Researcher: The target is the CRISPR-associated endoribonuclease Cas2 from Aeropyrum: MALRVVVVYDISDDGVRLRVARTLESWGLYRIQRSAFVGRMQRARMRDLARLLEGMIDPGTDTVHIIPLPSHEWERTLVLGTPWGERRVASAALLQG

The starting binder is an antibody Fv: VH: QVQLQESGPGLVKPSETLSLTCTVSGGSMLGDRWSWVRQPPGKGLEWIGYIVVDGLTKYNPSLKSRLTISVDMSKSQFSLTLSSATAADTAVYYCAREKVGYGASRIDYWGQGTLVTVSS VL: DIVMTQSPLSLPVTPGEPASISCRSSQSLLEKNGKTYLAWYLQKPGQSPQLLIYLASNRASGVPDRFSGSGSGTDFTLKISRVEAEDVGVYYCMQTAQTPYTFGQGTRLEIK

The predicted pose of the binder on its target:
Amino acid sequence: MALRVVVVYDISDDGVRLRVARTLESWGLYRIQRSAFVGRMQRARMRDLARLLEGMIDPGTDTVHIIPLPSHEWERTLVLGTPWGERRVASAALLQG
Amino acid sequence: QVQLQESGPGLVKPSETLSLTCTVSGGSMLGDRWSWVRQPPGKGLEWIGYIVVDGLTKYNPSLKSRLTISVDMSKSQFSLTLSSATAADTAVYYCAREKVGYGASRIDYWGQGTLVTVSS
Amino acid sequence: DIVMTQSPLSLPVTPGEPASISCRSSQSLLEKNGKTYLAWYLQKPGQSPQLLIYLASNRASGVPDRFSGSGSGTDFTLKISRVEAEDVGVYYCMQTAQTPYTFGQGTRLEIK
Repeated sequence: MALRVVVVYDISDDGVRLRVARTLESWGLYRIQRSAFVGRMQRARMRDLARLLEGMIDPGTDTVHIIPLPSHEWERTLVLGTPWGERRVASAALLQG
Repeated sequence: QVQLQESGPGLVKPSETLSLTCTVSGGSMLGDRWSWVRQPPGKGLEWIGYIVVDGLTKYNPSLKSRLTISVDMSKSQFSLTLSSATAADTAVYYCAREKVGYGASRIDYWGQGTLVTVSS
Repeated sequence: DIVMTQSPLSLPVTPGEPASISCRSSQSLLEKNGKTYLAWYLQKPGQSPQLLIYLASNRASGVPDRFSGSGSGTDFTLKISRVEAEDVGVYYCMQTAQTPYTFGQGTRLEIK
């Protein structure tokens, strides 16, 4: 059963935050906000991602939510303002993780 | 049950590289922190560092300049190298698992330990 | 680095009597999530360390209930309500509130 998985986070350490963002991208998620990603994955993969991220973050200061949605509910998402991808500059830019 | 076993040479010459491997069995390496701790003979415990399987490391600053920890998921192994060994690096080396979950990090499984002697 | 200081360093006890080991950290081990990152380990002669207590007061699986941990902030205590011969060894406190993780110097518990 295919899911849309939304990952949102608040991570204190800059190096860890950048690494988490790169990990999410390598798992096929794309950024929708500064600290928010979405992508398709099976539930077993979602559980693997959660286990990996748990080892990377500091449980005393960091928070990650991994939100599974049916894909049809994701398609009903309301986006207000300028979506993340439409704000990118033409030249290479550093993204925050 | 997760089990850990250290392996590597028990004798290292001064200035050479100390190298150890820990083999993990009985469980997945995903999601936990894979740690090295050492204990000089007759002395206390010193944390060396850990690795997470995506490659994230944390090192004790006292060793950082000489230290590398790496992981190979396909072999269920993680490894330690400590360059420029001296007699002060003589210790029992333990590999260990730090279980992380529900904010309850703790080192709960330890290998048997392997003595590494740095001597001519 | 957080310095962990144990007392006493040597603790002779009579079997059947209580024992108490103190550990003090140079800064608070209490984190934003309300948890206190202090653990206690026992290293029996010739063995690897084994976990007794985590998060200051939680007993690890398989650890007898005669072991208890207490304290918060910077001052911590491990208590053994009735010492048994199998309890001999060196006891360490350890913090995981921040890296590098650090241990106390150890308390050697011996039967007298």

Where does it sit?

Modeller: Against the target's helical residues V16, R19, T23 and D48 to M56, and the loop from I57 to G60. Binder residues carry H: or L: for the heavy or light chain, numbered sequentially along each; target residues have no prefix. All structures and outcomes here are computed predictions, not laboratory measurements.

Researcher: What does H:D54→Y do?

Modeller: In CDR-H2, H:D54 holds R19 through a salt bridge and a backbone hydrogen bond, hydrogen-bonds to T23, and rests against L52 and M56. The variant scores far below the starting design. It has no reliable pose; the lost charge or the ring's bulk may be responsible.

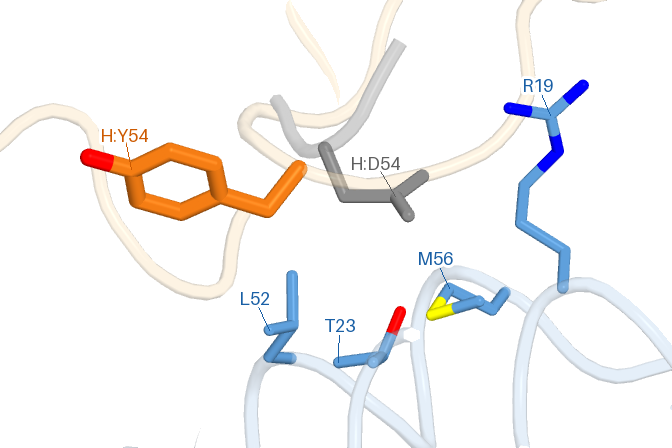
H:D54→Y beside R19, T23, L52 and M56, with the old side chain gray, the new one orange and target residues blue. In every panel, a dashed line is a polar contact in that particular model; a bond that most other predictions lack is treated as absent in the text.

Researcher: And H:V100→G?

Modeller: This CDR-H3 valine leans on E54. With glycine, predicted affinity is far lower than at the start. The binder cannot be placed with confidence. Glycine probably removes useful packing and loosens the loop.

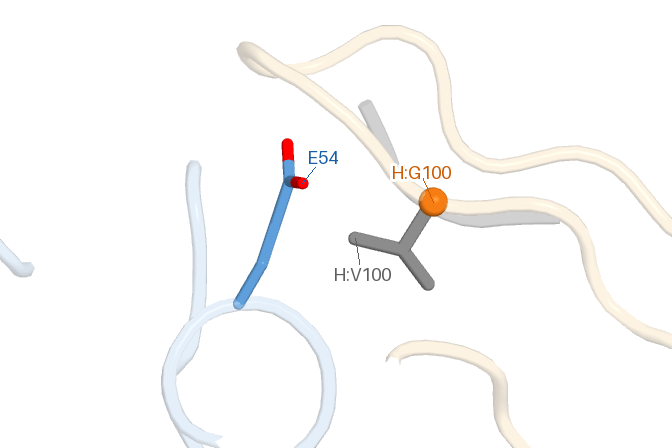
H:V100→G near E54, laid onto the earlier design's pose.

Researcher: What about H:V52→P with H:D54→E?

Modeller: H:V52 covers G55 and M56, while H:D54 pairs with R19. This variant scores far below the start, which remains the current lead. No dependable pose emerges. Proline could distort CDR-H2, or glutamate could overreach despite keeping the charge; their effects cannot be separated.

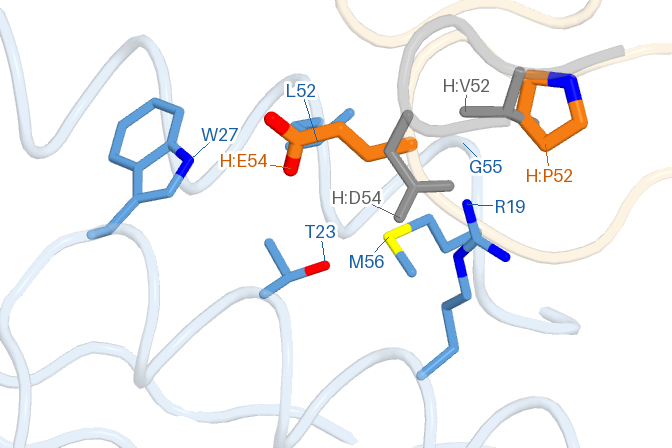
H:V52→P and H:D54→E near R19, T23, G55 and M56, laid onto the earlier design's pose.

Researcher: How do H:E98→L and L:E31→R fare together?

Modeller: H:E98 has no lasting target contact, and L:E31, in CDR-L1, lies against G60. Predicted affinity is higher, so this becomes the current lead. L:R31 keeps the G60 contact and adds a salt bridge to D58, while H:L98 still makes no steady contact. Replacing an acid with a base near D58 plausibly helps, though the leucine could contribute indirectly.

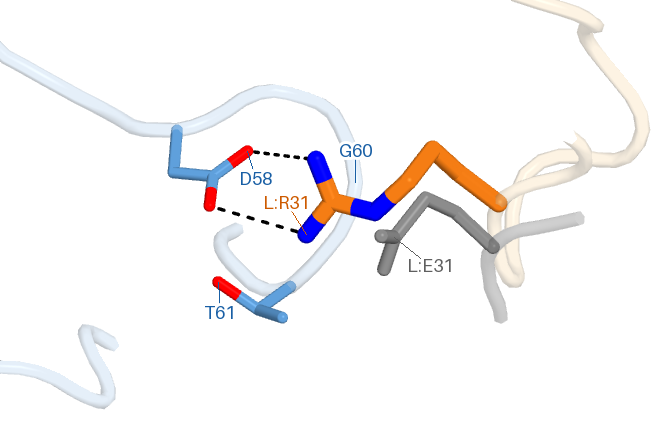
L:E31→R with D58, G60 and T61.

Researcher: What happens with H:G101→R?

Modeller: This CDR-H3 glycine only grazes E54. The variant scores above the current lead and replaces it. Arginine forms a salt bridge with E54, which apparently outweighs having both H:R101 and H:K99 close to the positive R51.

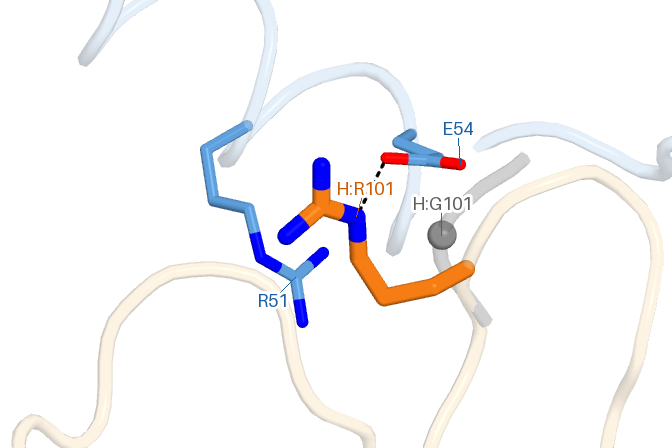
H:G101→R with R51 and E54.

Researcher: And H:K58→Y?

Modeller: In the current lead, this CDR-H2 lysine forms a salt bridge with D13. Predicted affinity is lower with tyrosine. The ring merely brushes V16, probably a poor exchange for a charge pair.

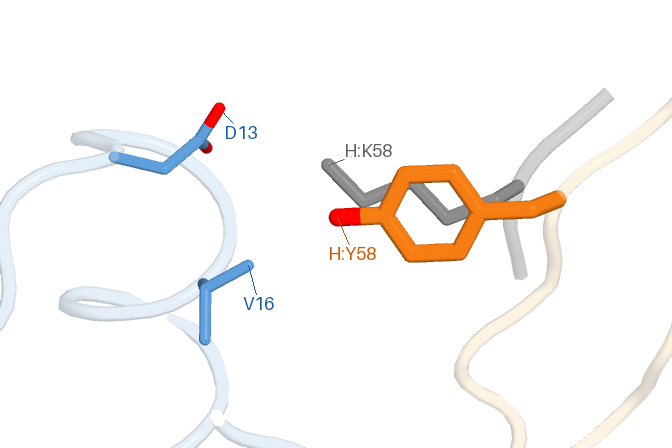
H:K58→Y with D13 and V16.

Researcher: What does H:V100→D do?

Modeller: It replaces the valine resting on E54, and it scores far below the current lead. Aspartate hardly reaches E54; H:V52 also loses M56, and H:K58 loses D13. Repulsion between the acids may contribute, but the glycine result suggests that valine's nonpolar bulk matters in itself.

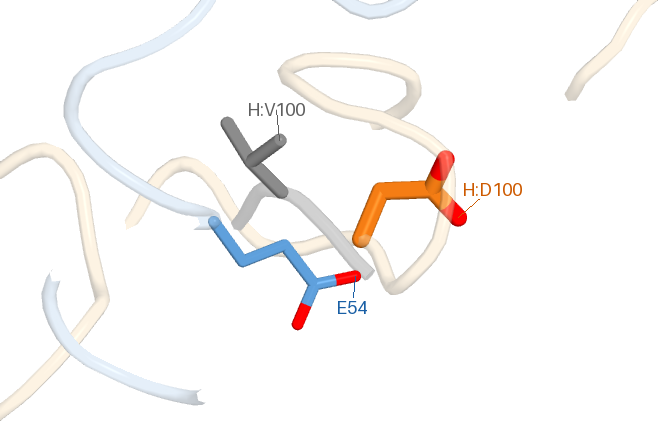
H:V100→D beside E54.

Researcher: How about L:Y37→R?

Modeller: This CDR-L1 tyrosine lightly touches P59. The edit leaves predicted affinity lower than the current lead's. Yet arginine sits against P59 and forms a salt bridge with D58, so the contacts do not explain the loss.

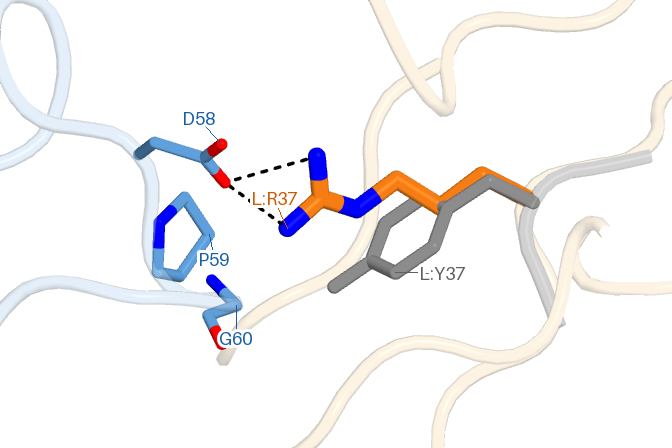
L:Y37→R with D58, P59 and G60.

Researcher: What comes of H:V53→I with H:G55→R?

Modeller: Both CDR-H2 residues make only glancing contact, H:V53 with L52 and H:G55 with R19. The pair scores above the current lead and is carried forward. H:I53 settles against L52, while H:R55 lies across T23, L52 and M56 and hydrogen-bonds to S26. H:D54 gives up its T23 hydrogen bond and L52 contact. Fuller coverage of the hydrophobic patch likely compensates, though neither edit can be credited alone.

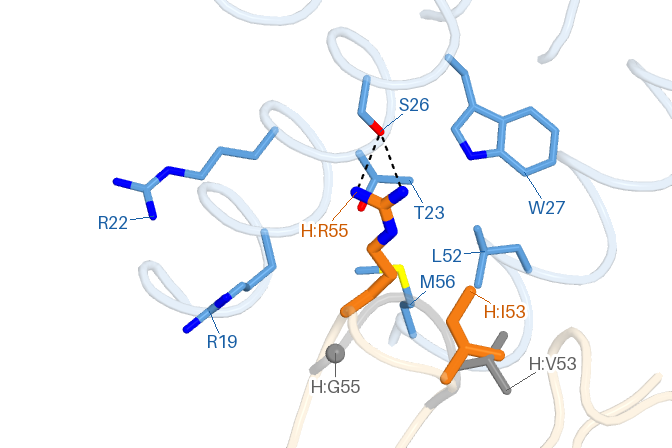
H:V53→I and H:G55→R with R19, T23, S26, L52 and M56.

Researcher: And H:G31→I with H:G103→I?

Modeller: H:G31, in CDR-H1, skims R51, L52 and G55; H:G103, in CDR-H3, skims E54 and P59. Predicted affinity is far lower. The pose becomes uncertain, perhaps because one or both positions lack room for a branched side chain or need glycine's backbone freedom.

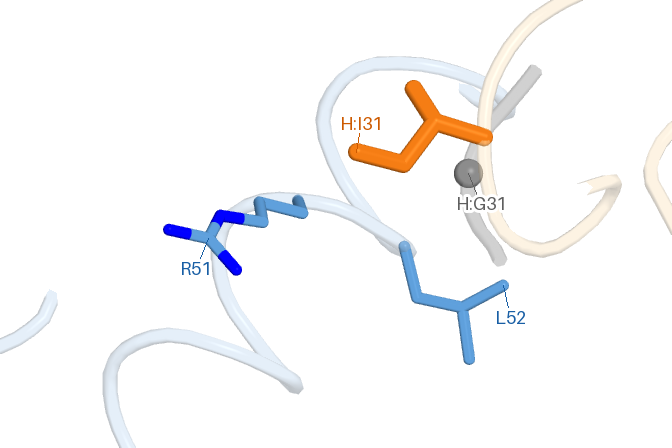
H:G31→I beside R51 and L52.

Researcher: What about H:R33→H with H:R101→L?

Modeller: H:R33, in CDR-H1, hydrogen-bonds to the backbone of G55 and I57, while H:R101 pairs with E54 and lies against R51. The variant scores below the current lead. Histidine keeps G55 but misses I57, and leucine scarcely meets E54. H:G103 gains a backbone hydrogen bond to E54, but H:K58 loses D13. The lost polar contacts together probably account for the drop.

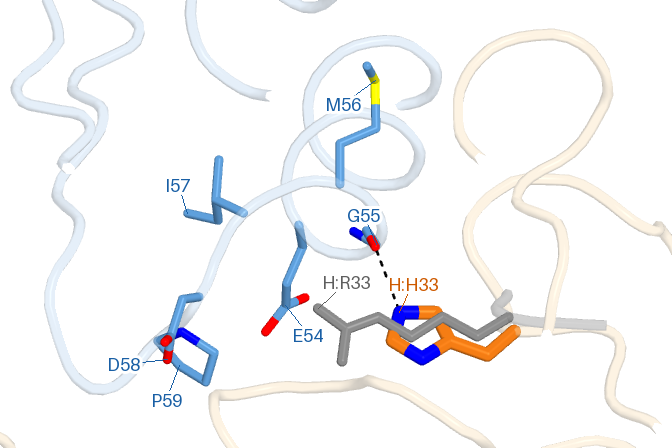
H:R33→H with the target stretch from E54 to P59.

Researcher: How does H:R33→S do with H:L56→D?

Modeller: H:R33 makes those backbone bonds, and H:L56, in CDR-H2, nestles against V16 and M56. Here predicted affinity is far lower than the current lead's. There is no trustworthy pose to inspect. Serine may be too short to reach the backbone, and aspartate would put charge against a hydrophobic surface.

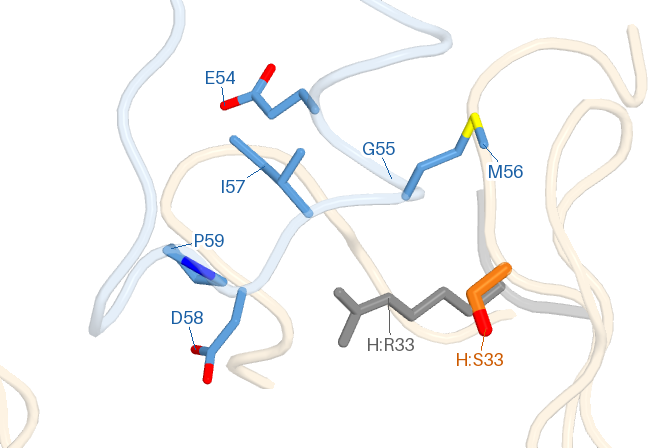
H:R33→S near E54 to P59, laid onto the earlier design's pose.

Researcher: And H:L56→F with L:N33→S?

Modeller: The leucine contacts V16 and M56; L:N33, in CDR-L1, hydrogen-bonds to the backbone of P59. This pair scores far below the current lead. Phenylalanine keeps leucine's partners and adds R19, while serine meets G60 through a bond between backbones. H:L30, H:G31 and H:D54 gain contacts, but H:I53 loses L52, and H:R55 loses T23 and S26. The larger ring may shift CDR-H2, although that edit is not isolated.

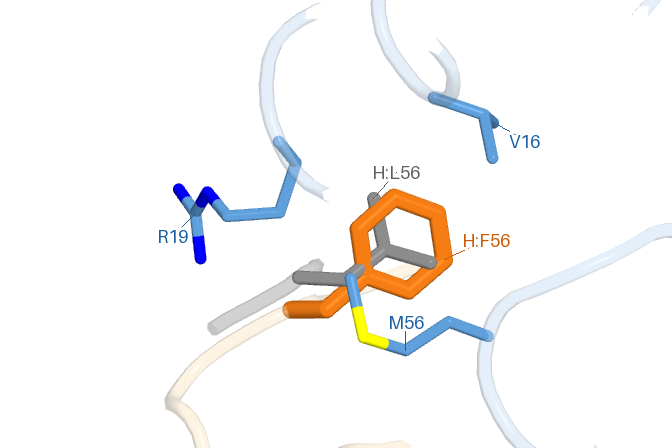
H:L56→F with V16, R19 and M56.

Researcher: What if L:N33→S comes with L:K32→N?

Modeller: L:K32 just brushes G60, next to the bond from L:N33 to P59. Predicted affinity is about the same, and the current lead stays. Both new residues form backbone hydrogen bonds with G60, L:N32 also bonds to T61, and L:Y37 gains contact with G60. These may simply offset the lost P59 bond. Serine's being tolerated here also points toward phenylalanine as the previous variant's problem.

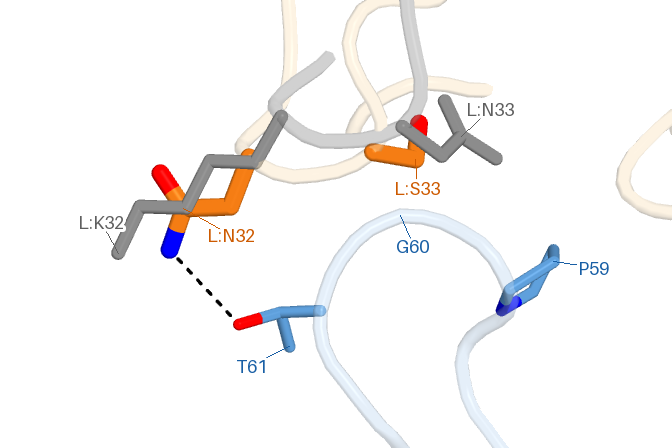
L:K32→N and L:N33→S with P59, G60 and T61.

Researcher: What about H:R55→L with H:G103→R?

Modeller: H:R55 spans T23, L52 and M56 and bonds to S26, while H:G103 makes faint contact with E54 and P59. The variant scores far below the current lead. Leucine retains the packing and adds a backbone hydrogen bond to R19, but loses S26. H:R103 presses on P59, and H:G31 and H:R101 gain contacts. Losing S26 or crowding CDR-H3 could be responsible; the contacts do not settle it.

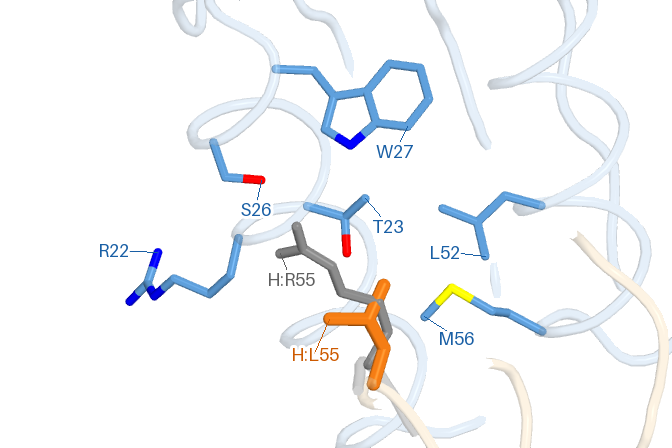
H:R55→L with T23, S26, L52 and M56.

Researcher: Which design is best overall?

Modeller: The one carrying H:V53→I, H:G55→R, H:E98→L, H:G101→R and L:E31→R. It scores far above the start, with a confidently predicted interface. Its sequence is: VH: QVQLQESGPGLVKPSETLSLTCTVSGGSMLGDRWSWVRQPPGKGLEWIGYIVIDRLTKYNPSLKSRLTISVDMSKSQFSLTLSSATAADTAVYYCARLKVRYGASRIDYWGQGTLVTVSS VL: DIVMTQSPLSLPVTPGEPASISCRSSQSLLRKNGKTYLAWYLQKPGQSPQLLIYLASNRASGVPDRFSGSGSGTDFTLKISRVEAEDVGVYYCMQTAQTPYTFGQGTRLEIK

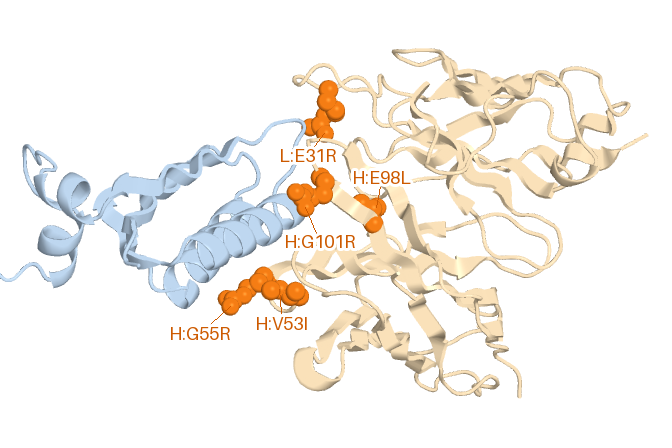
The whole final complex, with the target pale blue, the binder pale orange and side chains that differ from the start as orange spheres.

Researcher: So what does this target want from a binder?

Modeller: The predictions favor aliphatic side chains over V16, L52 and M56, supplied by H:L30, H:V52, H:I53 and H:L56, with H:R55 stretching across to S26. Around that patch, they favor positive partners for the target's acids: H:K58 for D13, H:R101 for E54 and L:R31 for D58. H:V100 supplies nonpolar packing against E54, and the long H:R33 reaches the target's backbone.

They argue against glycine or aspartate at H:100, tyrosine at H:54 or H:58, and arginine at L:37, despite its salt bridge. Less certainly, because the edits come in pairs, they favor keeping glycine at H:31 and H:103 and avoiding proline at H:52, shorter residues at H:33, and an acid or aromatic ring at H:56.